The binder covers a patch on a ubiquitin-like domain-containing protein from Rhizophagus irregularis. Two stretches of loop supply most of this surface, offering hydrophobic side chains, exposed backbone and several charges, with helix and strand residues alongside. The binder is an 88-residue miniprotein.

Target sequence: MYLISVPNLPPVFSVHIEASSLYFLYKANVTVDTTIELLLKCFQAHVKDVFDYKFNCAGQDLQSTDTLKNLGLKEGDYIQAVRIPFKLYVKM

Starting binder: SKKVIVEVLLKQLERLAKYWADDPEIQRILKEIKGYIEEHYKEYSSPVEMLKELIKIVKDLRKKYSGEARRMINIFIELLESVLAQVQ

The two are predicted to dock like this:
Amino acid sequence: MYLISVPNLPPVFSVHIEASSLYFLYKANVTVDTTIELLLKCFQAHVKDVFDYKFNCAGQDLQSTDTLKNLGLKEGDYIQAVRIPFKLYVKM
Amino acid sequence: SKKVIVEVLLKQLERLAKYWADDPEIQRILKEIKGYIEEHYKEYSSPVEMLKELIKIVKDLRKKYSGEARRMINIFIELLESVLAQVQ
Repeated sequence: MYLISVPNLPPVFSVHIEASSLYFLYKANVTVDTTIELLLKCFQAHVKDVFDYKFNCAGQDLQSTDTLKNLGLKEGDYIQAVRIPFKLYVKM
Repeated sequence: SKKVIVEVLLKQLERLAKYWADDPEIQRILKEIKGYIEEHYKEYSSPVEMLKELIKIVKDLRKKYSGEARRMINIFIELLESVLAQVQ
């Protein structure tokens, strides 16, 4: 029997990104290895906004290095996209 | 100061221009807003007065557009209102 083993890739699943400031619910296709950093970059490129966002789940801000695996996020779960106030003078 | 605020606004206009790089209508709108700011910012006595007038002008401009162009203009209005709130 000549079976070739193809490396297992993590299965793709969907999570919701709720952006109350935009009055919209987004659906993102992700894997357990997806980082919050990557997901946020994709989200921000999609929404085309001058305001930056952070992600929050159940009242806890998510760190850029977290993965969906680390966070225990599963199919159909919700992530909150919270608009970060624009700071005119913070970088000065 | 007015100059610092203008630099911030122009930087965000460039960010918007990148998002809609392939949209000629939006590029024209962004250039119009940029040109107005660059030519007229010194005419205002304060940053607050400048921002209030900019908001009025851009809201009037918004009336001419729909779709993606209007969405882009709304984003810039939200930015202007946020900056105004920080300086008054």

All structures here are computed, and each reported effect comes from a model's assessment of the interface rather than a measurement.

At the start, binder helices 1 and 4 make the contacts. The binder's L16, I75 and L79 gather around target V50, while its I5, V8 and V83 cover the patch formed by target F86 and L88. Each mutant is built on the best design so far, the baseline, and compared with it.

## Mutant 1: S82Y

Problem: Is S82Y positive, negative or null for predicted affinity?

Solution: Null, most likely. On binder helix 4, serine touches target F51. Tyrosine also reaches target P85 and F86, hydrogen bonding to the latter's backbone. However, binder I5 and Q12 lose their contacts, which may cancel the gain. The baseline keeps serine.

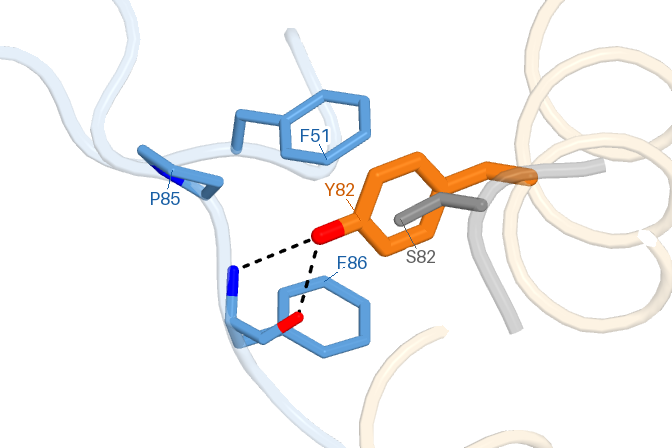
S82Y beside target F51, P85 and F86, with the old side chain gray, the new one orange and target residues blue. Throughout, dashed lines are the polar contacts of just the one model drawn; the text counts only contacts that most of the models share.

## Mutant 2: Y19H+L79F

Problem: After Y19H+L79F, how well does this binder bind?

Solution: Far less well, the model predicts. Y19 on binder helix 1 lay against target K48 and D49, and L79 on helix 4 bridged target V50 and F86. The mutant cannot be placed reliably, so contacts cannot tell us which swap hurts. Both are dropped.

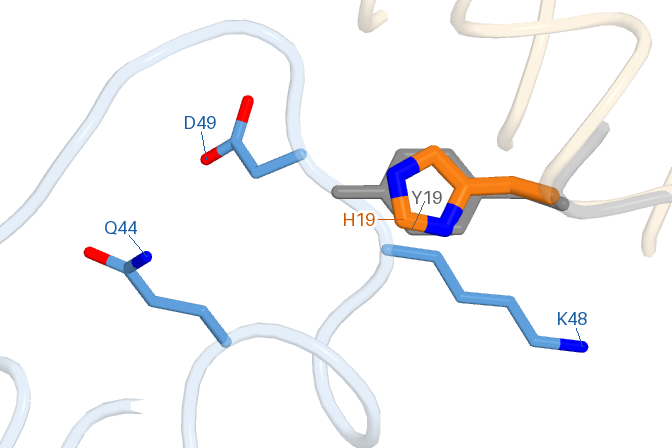
Y19H laid onto the earlier pose, near target Q44, K48 and D49.

## Mutant 3: R15H

Problem: Would R15H outcompete the baseline for the target?

Solution: No, it is predicted to lose. From binder helix 1, arginine touched target V50, hydrogen bonded to its backbone and formed a salt bridge with target D52. Histidine, shorter and mostly neutral, probably cannot do the same, though the mutant's position is uncertain. Arginine stays.

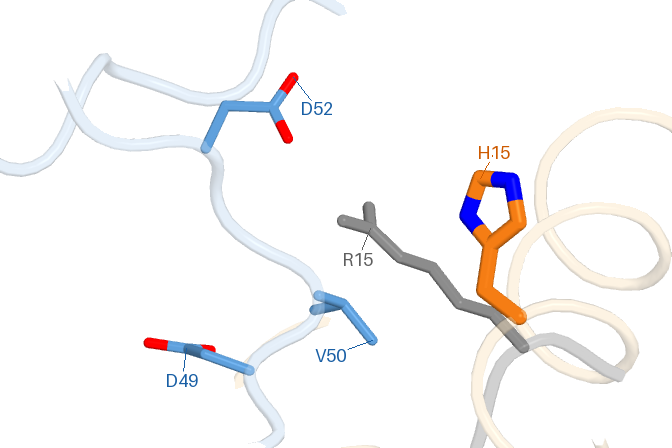
R15H with target D49, V50 and D52.

## Mutant 4: L16D+Y19R

Problem: Does L16D+Y19R retain less affinity than the baseline?

Solution: Yes, far less in the prediction. On helix 1, binder L16 covered target V50 while binder Y19 met target K48 and D49. No dependable arrangement emerges for the mutant. Burying aspartate beside valine could be costly, as could bringing arginine near lysine, and neither swap is kept.

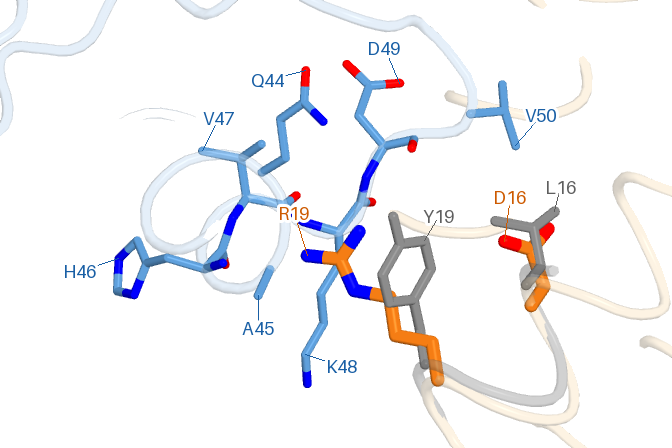
L16D+Y19R laid onto the earlier pose, along target Q44 through V50.

## Mutant 5: W20R

Problem: How does W20R rate for affinity: positive, negative or null?

Solution: Null is the expectation. Tryptophan on binder helix 1 leans on target K48. Arginine does too, adding a hydrogen bond to that residue's backbone. Meanwhile binder I75 moves from target V50 to D49, and binder Y19 stops packing against D49. These changes may balance out, and the baseline stands.

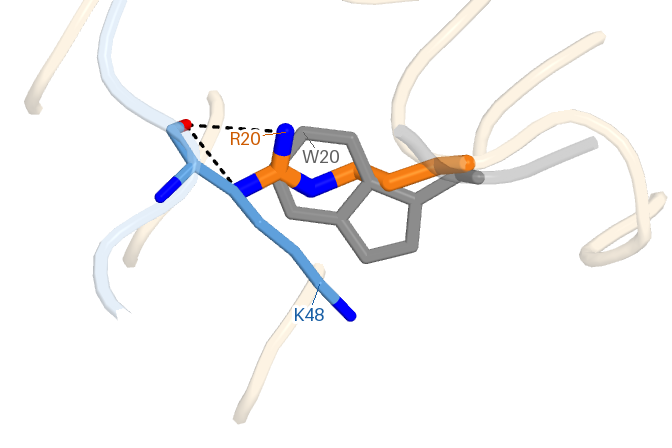
W20R next to target K48.

## Mutant 6: S1F+R71E

Problem: How well does the binder bind after S1F+R71E?

Solution: Much less well, by computation. Binder S1, in the terminal loop, only grazed target Y89, whereas R71 on binder helix 4 hydrogen bonded to the backbone of target V47. Glutamate cannot donate such a bond, but with two swaps and an uncertain structure, that explanation is tentative. Both are discarded.

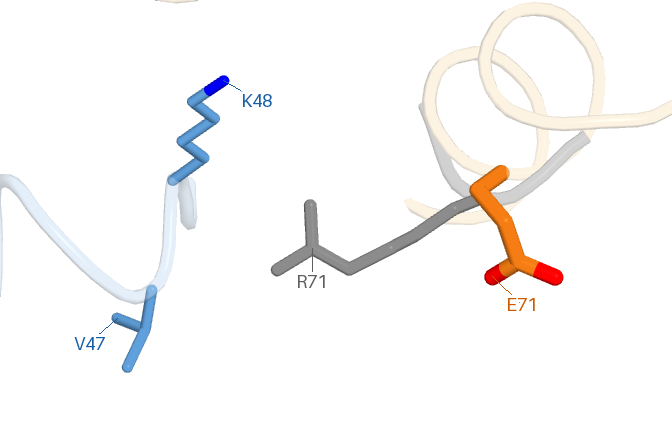
R71E near target V47 and K48.

## Mutant 7: E78D

Problem: Would E78D beat the baseline in competition for the target?

Solution: Yes, by a wide predicted margin. On binder helix 4, glutamate touched target F51 and formed a salt bridge with target R83. Aspartate, one carbon shorter, preserves both and also packs against R83, suggesting a snugger charge pair.

Elsewhere, binder Y19 gains a backbone hydrogen bond with target K48, and binder I75 reaches target L22. The binder also gives up I5's packing, R15's salt bridge and R71's hydrogen bond, so contacts only partly explain the gain. E78D joins the baseline.

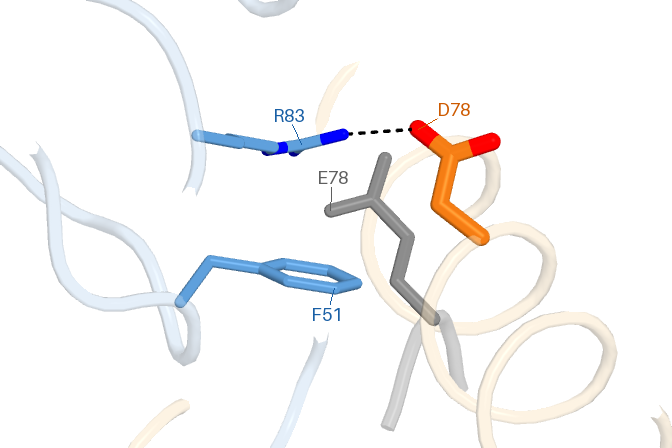
E78D with target F51 and R83.

## Mutant 8: R71V+Q86W

Problem: Does R71V+Q86W hold less affinity than the baseline?

Solution: Yes, its computed affinity is much lower. Both sites are on binder helix 4, where R71 now just brushes target L22 and Q86 hydrogen bonds to the backbone of target F86 and L88. Tryptophan lacks glutamine's paired donor and acceptor, which may matter, but the modelled complex is too uncertain to assign blame. Neither swap carries forward.

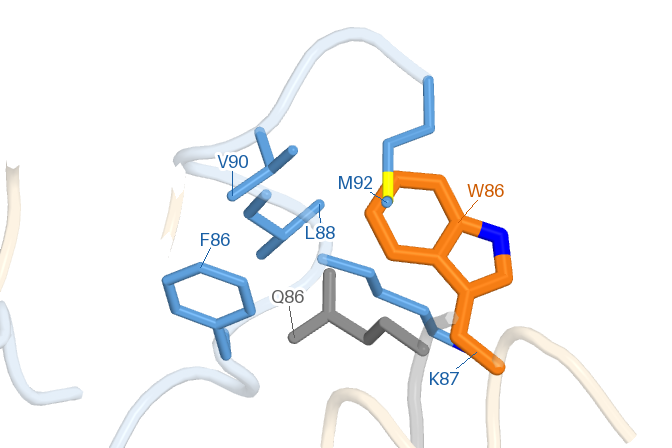
Q86W beside target F86, K87, L88, V90 and M92.

## Mutant 9: W20Y

Problem: Is the expected effect of W20Y on affinity positive, negative or null?

Solution: Most likely null. Tyrosine rests against target K48 as tryptophan did, so the smaller ring seems sufficient. Binder R71 regains its bond to the target V47 backbone, while binder Y19 loses its bond to target K48 and its packing against target D49. The baseline is unchanged.

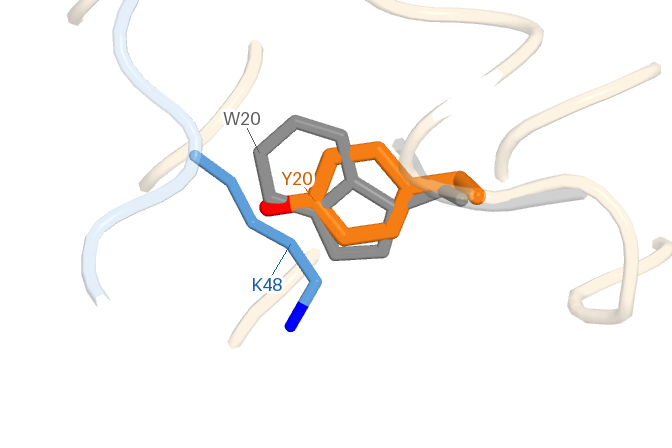
W20Y at target K48, with the old binder laid onto the new pose.

## Mutant 10: V8F+L79F

Problem: After V8F+L79F, how well is the target bound?

Solution: Less well than before, according to the model. On helix 1, binder F8 touches target F86 and L88 as valine did. Binder F79 keeps leucine's partners, target V50 and F86, and adds target F51. Binder S82 and Q86 gain contacts too, but its Q12 and Y19 lose some. The added bulk may disturb how helix 1 sits, and the pair is dropped.

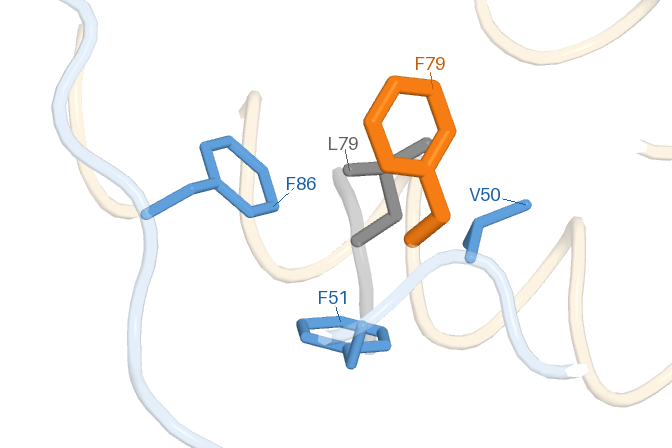
L79F among target V50, F51 and F86.

## Mutant 11: W20Y+R71Y

Problem: Would W20Y+R71Y outcompete the baseline?

Solution: Yes, it is expected to. Binder Y20 maintains the contact with target K48. Where binder R71 only skimmed target L22, tyrosine packs against it and hydrogen bonds to the target V47 backbone. Binder I5 returns to target L88, though binder Y19 and I75 shed contacts.

Since W20Y alone changed little on this baseline, R71Y probably drives the gain, offering a hydrophobic ring and a hydrogen bond donor together. Both swaps enter the baseline.

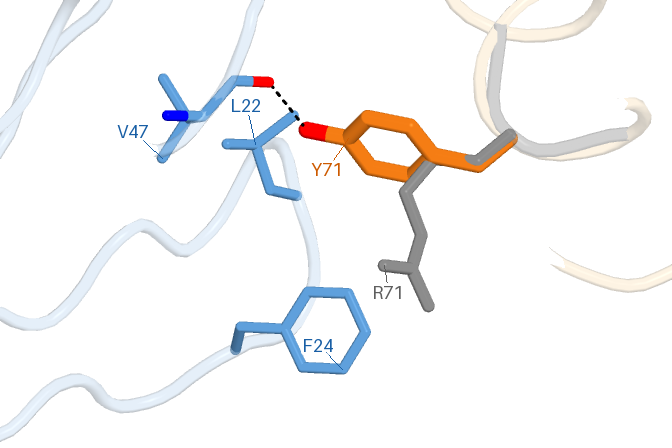
R71Y with target L22, F24 and V47, the old binder laid onto the new pose.

## Mutant 12: Y19F

Problem: Does Y19F retain less affinity for the target than the baseline?

Solution: No, it is predicted to hold more. Binder Y19 touched target K48 and hydrogen bonded to the target D49 backbone. Phenylalanine gives up that bond and packs against both residues. Without the hydroxyl, the ring may settle more comfortably along the loop. Y19F is carried forward.

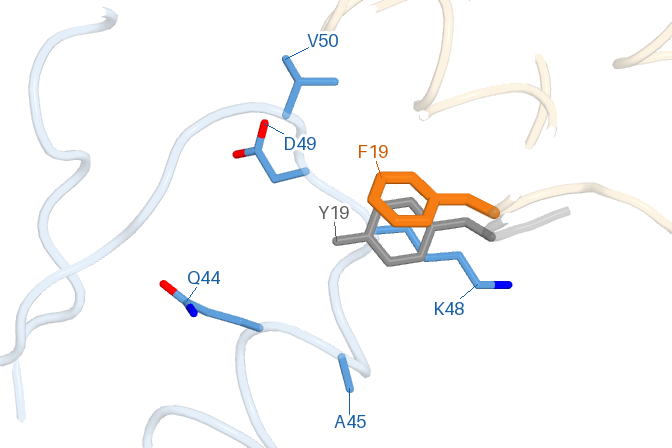
Y19F alongside target Q44, A45, K48, D49 and V50.

## Mutant 13: L16M

Problem: Should L16M be rated positive, negative or null for affinity?

Solution: Null, on the model's reckoning. Methionine covers target V50 as leucine did, although neighbouring binder R15 loses its packing there. A hydrophobic side chain of similar size appears to serve equally well, and leucine remains.

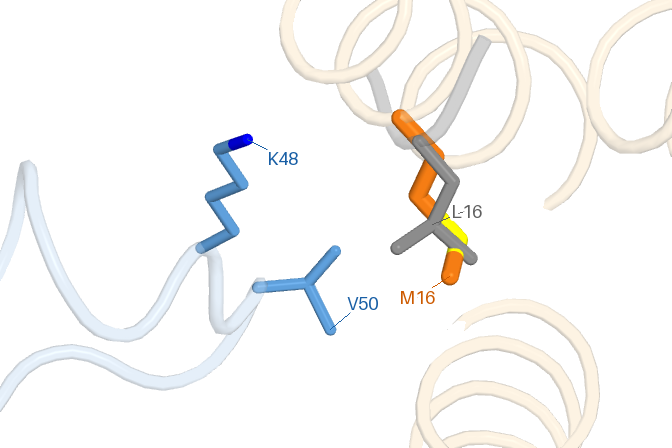
L16M near target K48 and V50.

## Mutant 14: V8W

Problem: With V8W in place, how well does the binder bind?

Solution: Predicted binding is far weaker. Tryptophan still meets target F86 and L88, but binder I5 and Q12 lose those partners, and binder D78 leaves target F51. New contacts, including a salt bridge from binder E68 to target K48, apparently cannot compensate. The large ring probably crowds a space suited to valine, which stays.

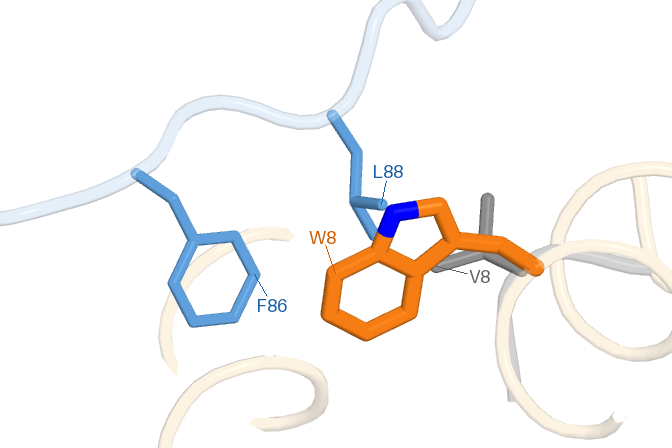
V8W against target F86 and L88.

## Mutant 15: L79K

Problem: Would L79K win the target from the baseline?

Solution: No, it is expected to lose heavily. Binder L79 sat against target V50 and F86, and with lysine the model finds no convincing way to dock. The likely cost is burying a charge among hydrophobic groups that cannot stabilize it. Leucine is retained.

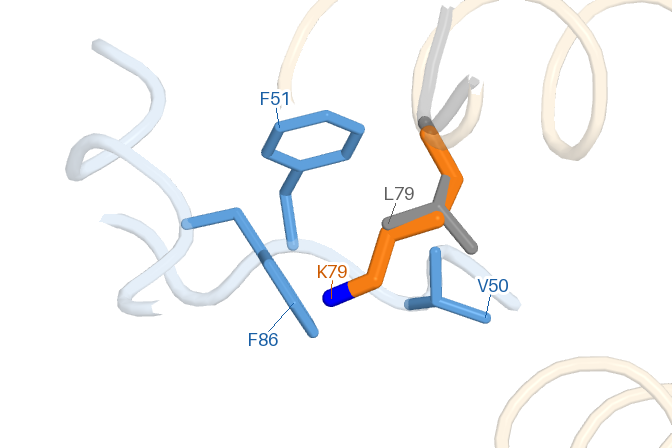
L79K laid onto the earlier pose, among target V50, F51 and F86.

## Mutant 16: I5Q+Y71L

Problem: Is I5Q+Y71L left with less affinity than the baseline?

Solution: Yes, much less, as modelled. I5 on binder helix 1 touched target L88, while binder Y71 lay against target L22 and F24 and bonded to the target V47 backbone. Neither replacement keeps a consistent contact, the binder shifts, and its R15 stops packing against target V50. Either swap could be responsible, and neither is kept.

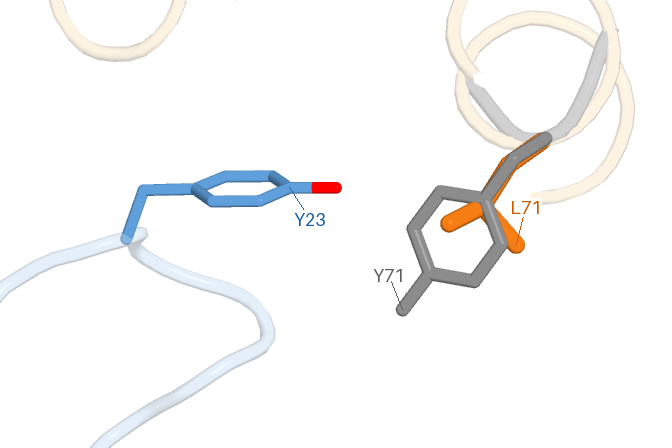
Y71L near target Y23, with the old binder laid onto the new pose.

## Mutant 17: R15W

Problem: Is R15W positive, negative or null for predicted affinity?

Solution: Strongly negative, most likely. Binder R15 lay against target V50 and hydrogen bonded to its backbone. The mutant's placement is unresolved, but as with histidine, a rigid ring probably cannot reproduce arginine's flexible reach. The swap is dropped.

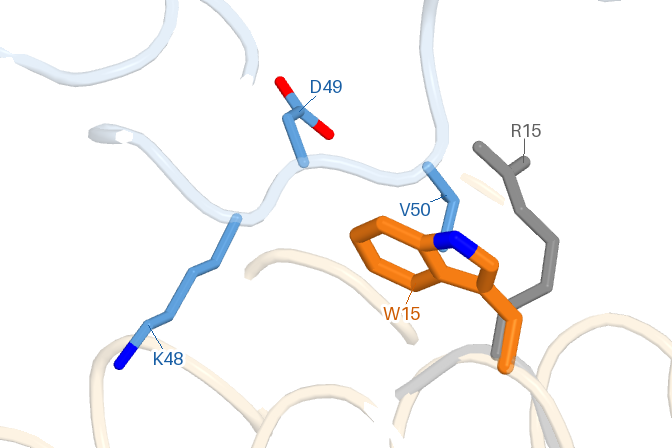
R15W laid onto the earlier pose, beside target K48, D49 and V50.

## What this target wants

The best design carries W20Y+R71Y+E78D+Y19F and is predicted to bind far better than the start, with a confidently modelled interface.

Final binder: SKKVIVEVLLKQLERLAKFYADDPEIQRILKEIKGYIEEHYKEYSSPVEMLKELIKIVKDLRKKYSGEARYMINIFIDLLESVLAQVQ

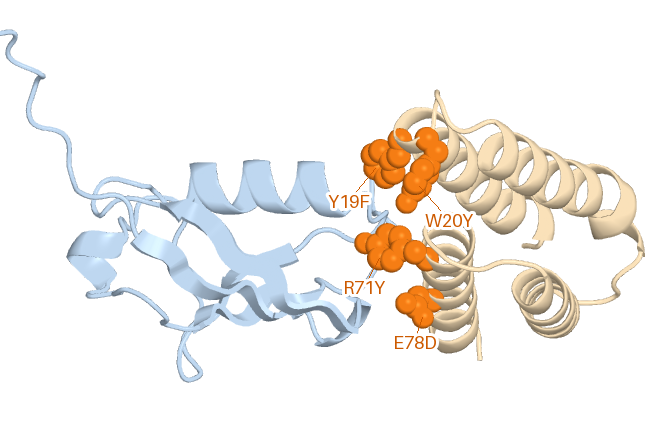
The final complex, with the target pale blue, the binder pale orange and side chains that differ from the start as orange spheres.

The predictions favor a hydrophobic centre of modest side chains: binder L16, I75 and L79 around target V50, and binder I5, V8 and V83 over the patch at target F86 and L88. Methionine is tolerated at binder position 16. Tryptophan at 8, lysine at 79 and phenylalanines at both together are best avoided.

Around that centre, they favor phenylalanine at binder position 19 against target K48 and D49, tyrosine at 71 for target L22, F24 and the V47 backbone, and a short acid at 78 for target R83. Binder position 20 accepts tryptophan, tyrosine or arginine, and enlarging binder S82 to tyrosine brings no clear benefit.

Finally, they favor keeping arginine at binder position 15, bonded to the target V50 backbone, over either ring tried there. Binder Q86 also holds target backbone and looks worth preserving, though it was never changed alone. On this surface, predicted binding seems to depend more on how well a side chain fits than on how many neighbours it touches.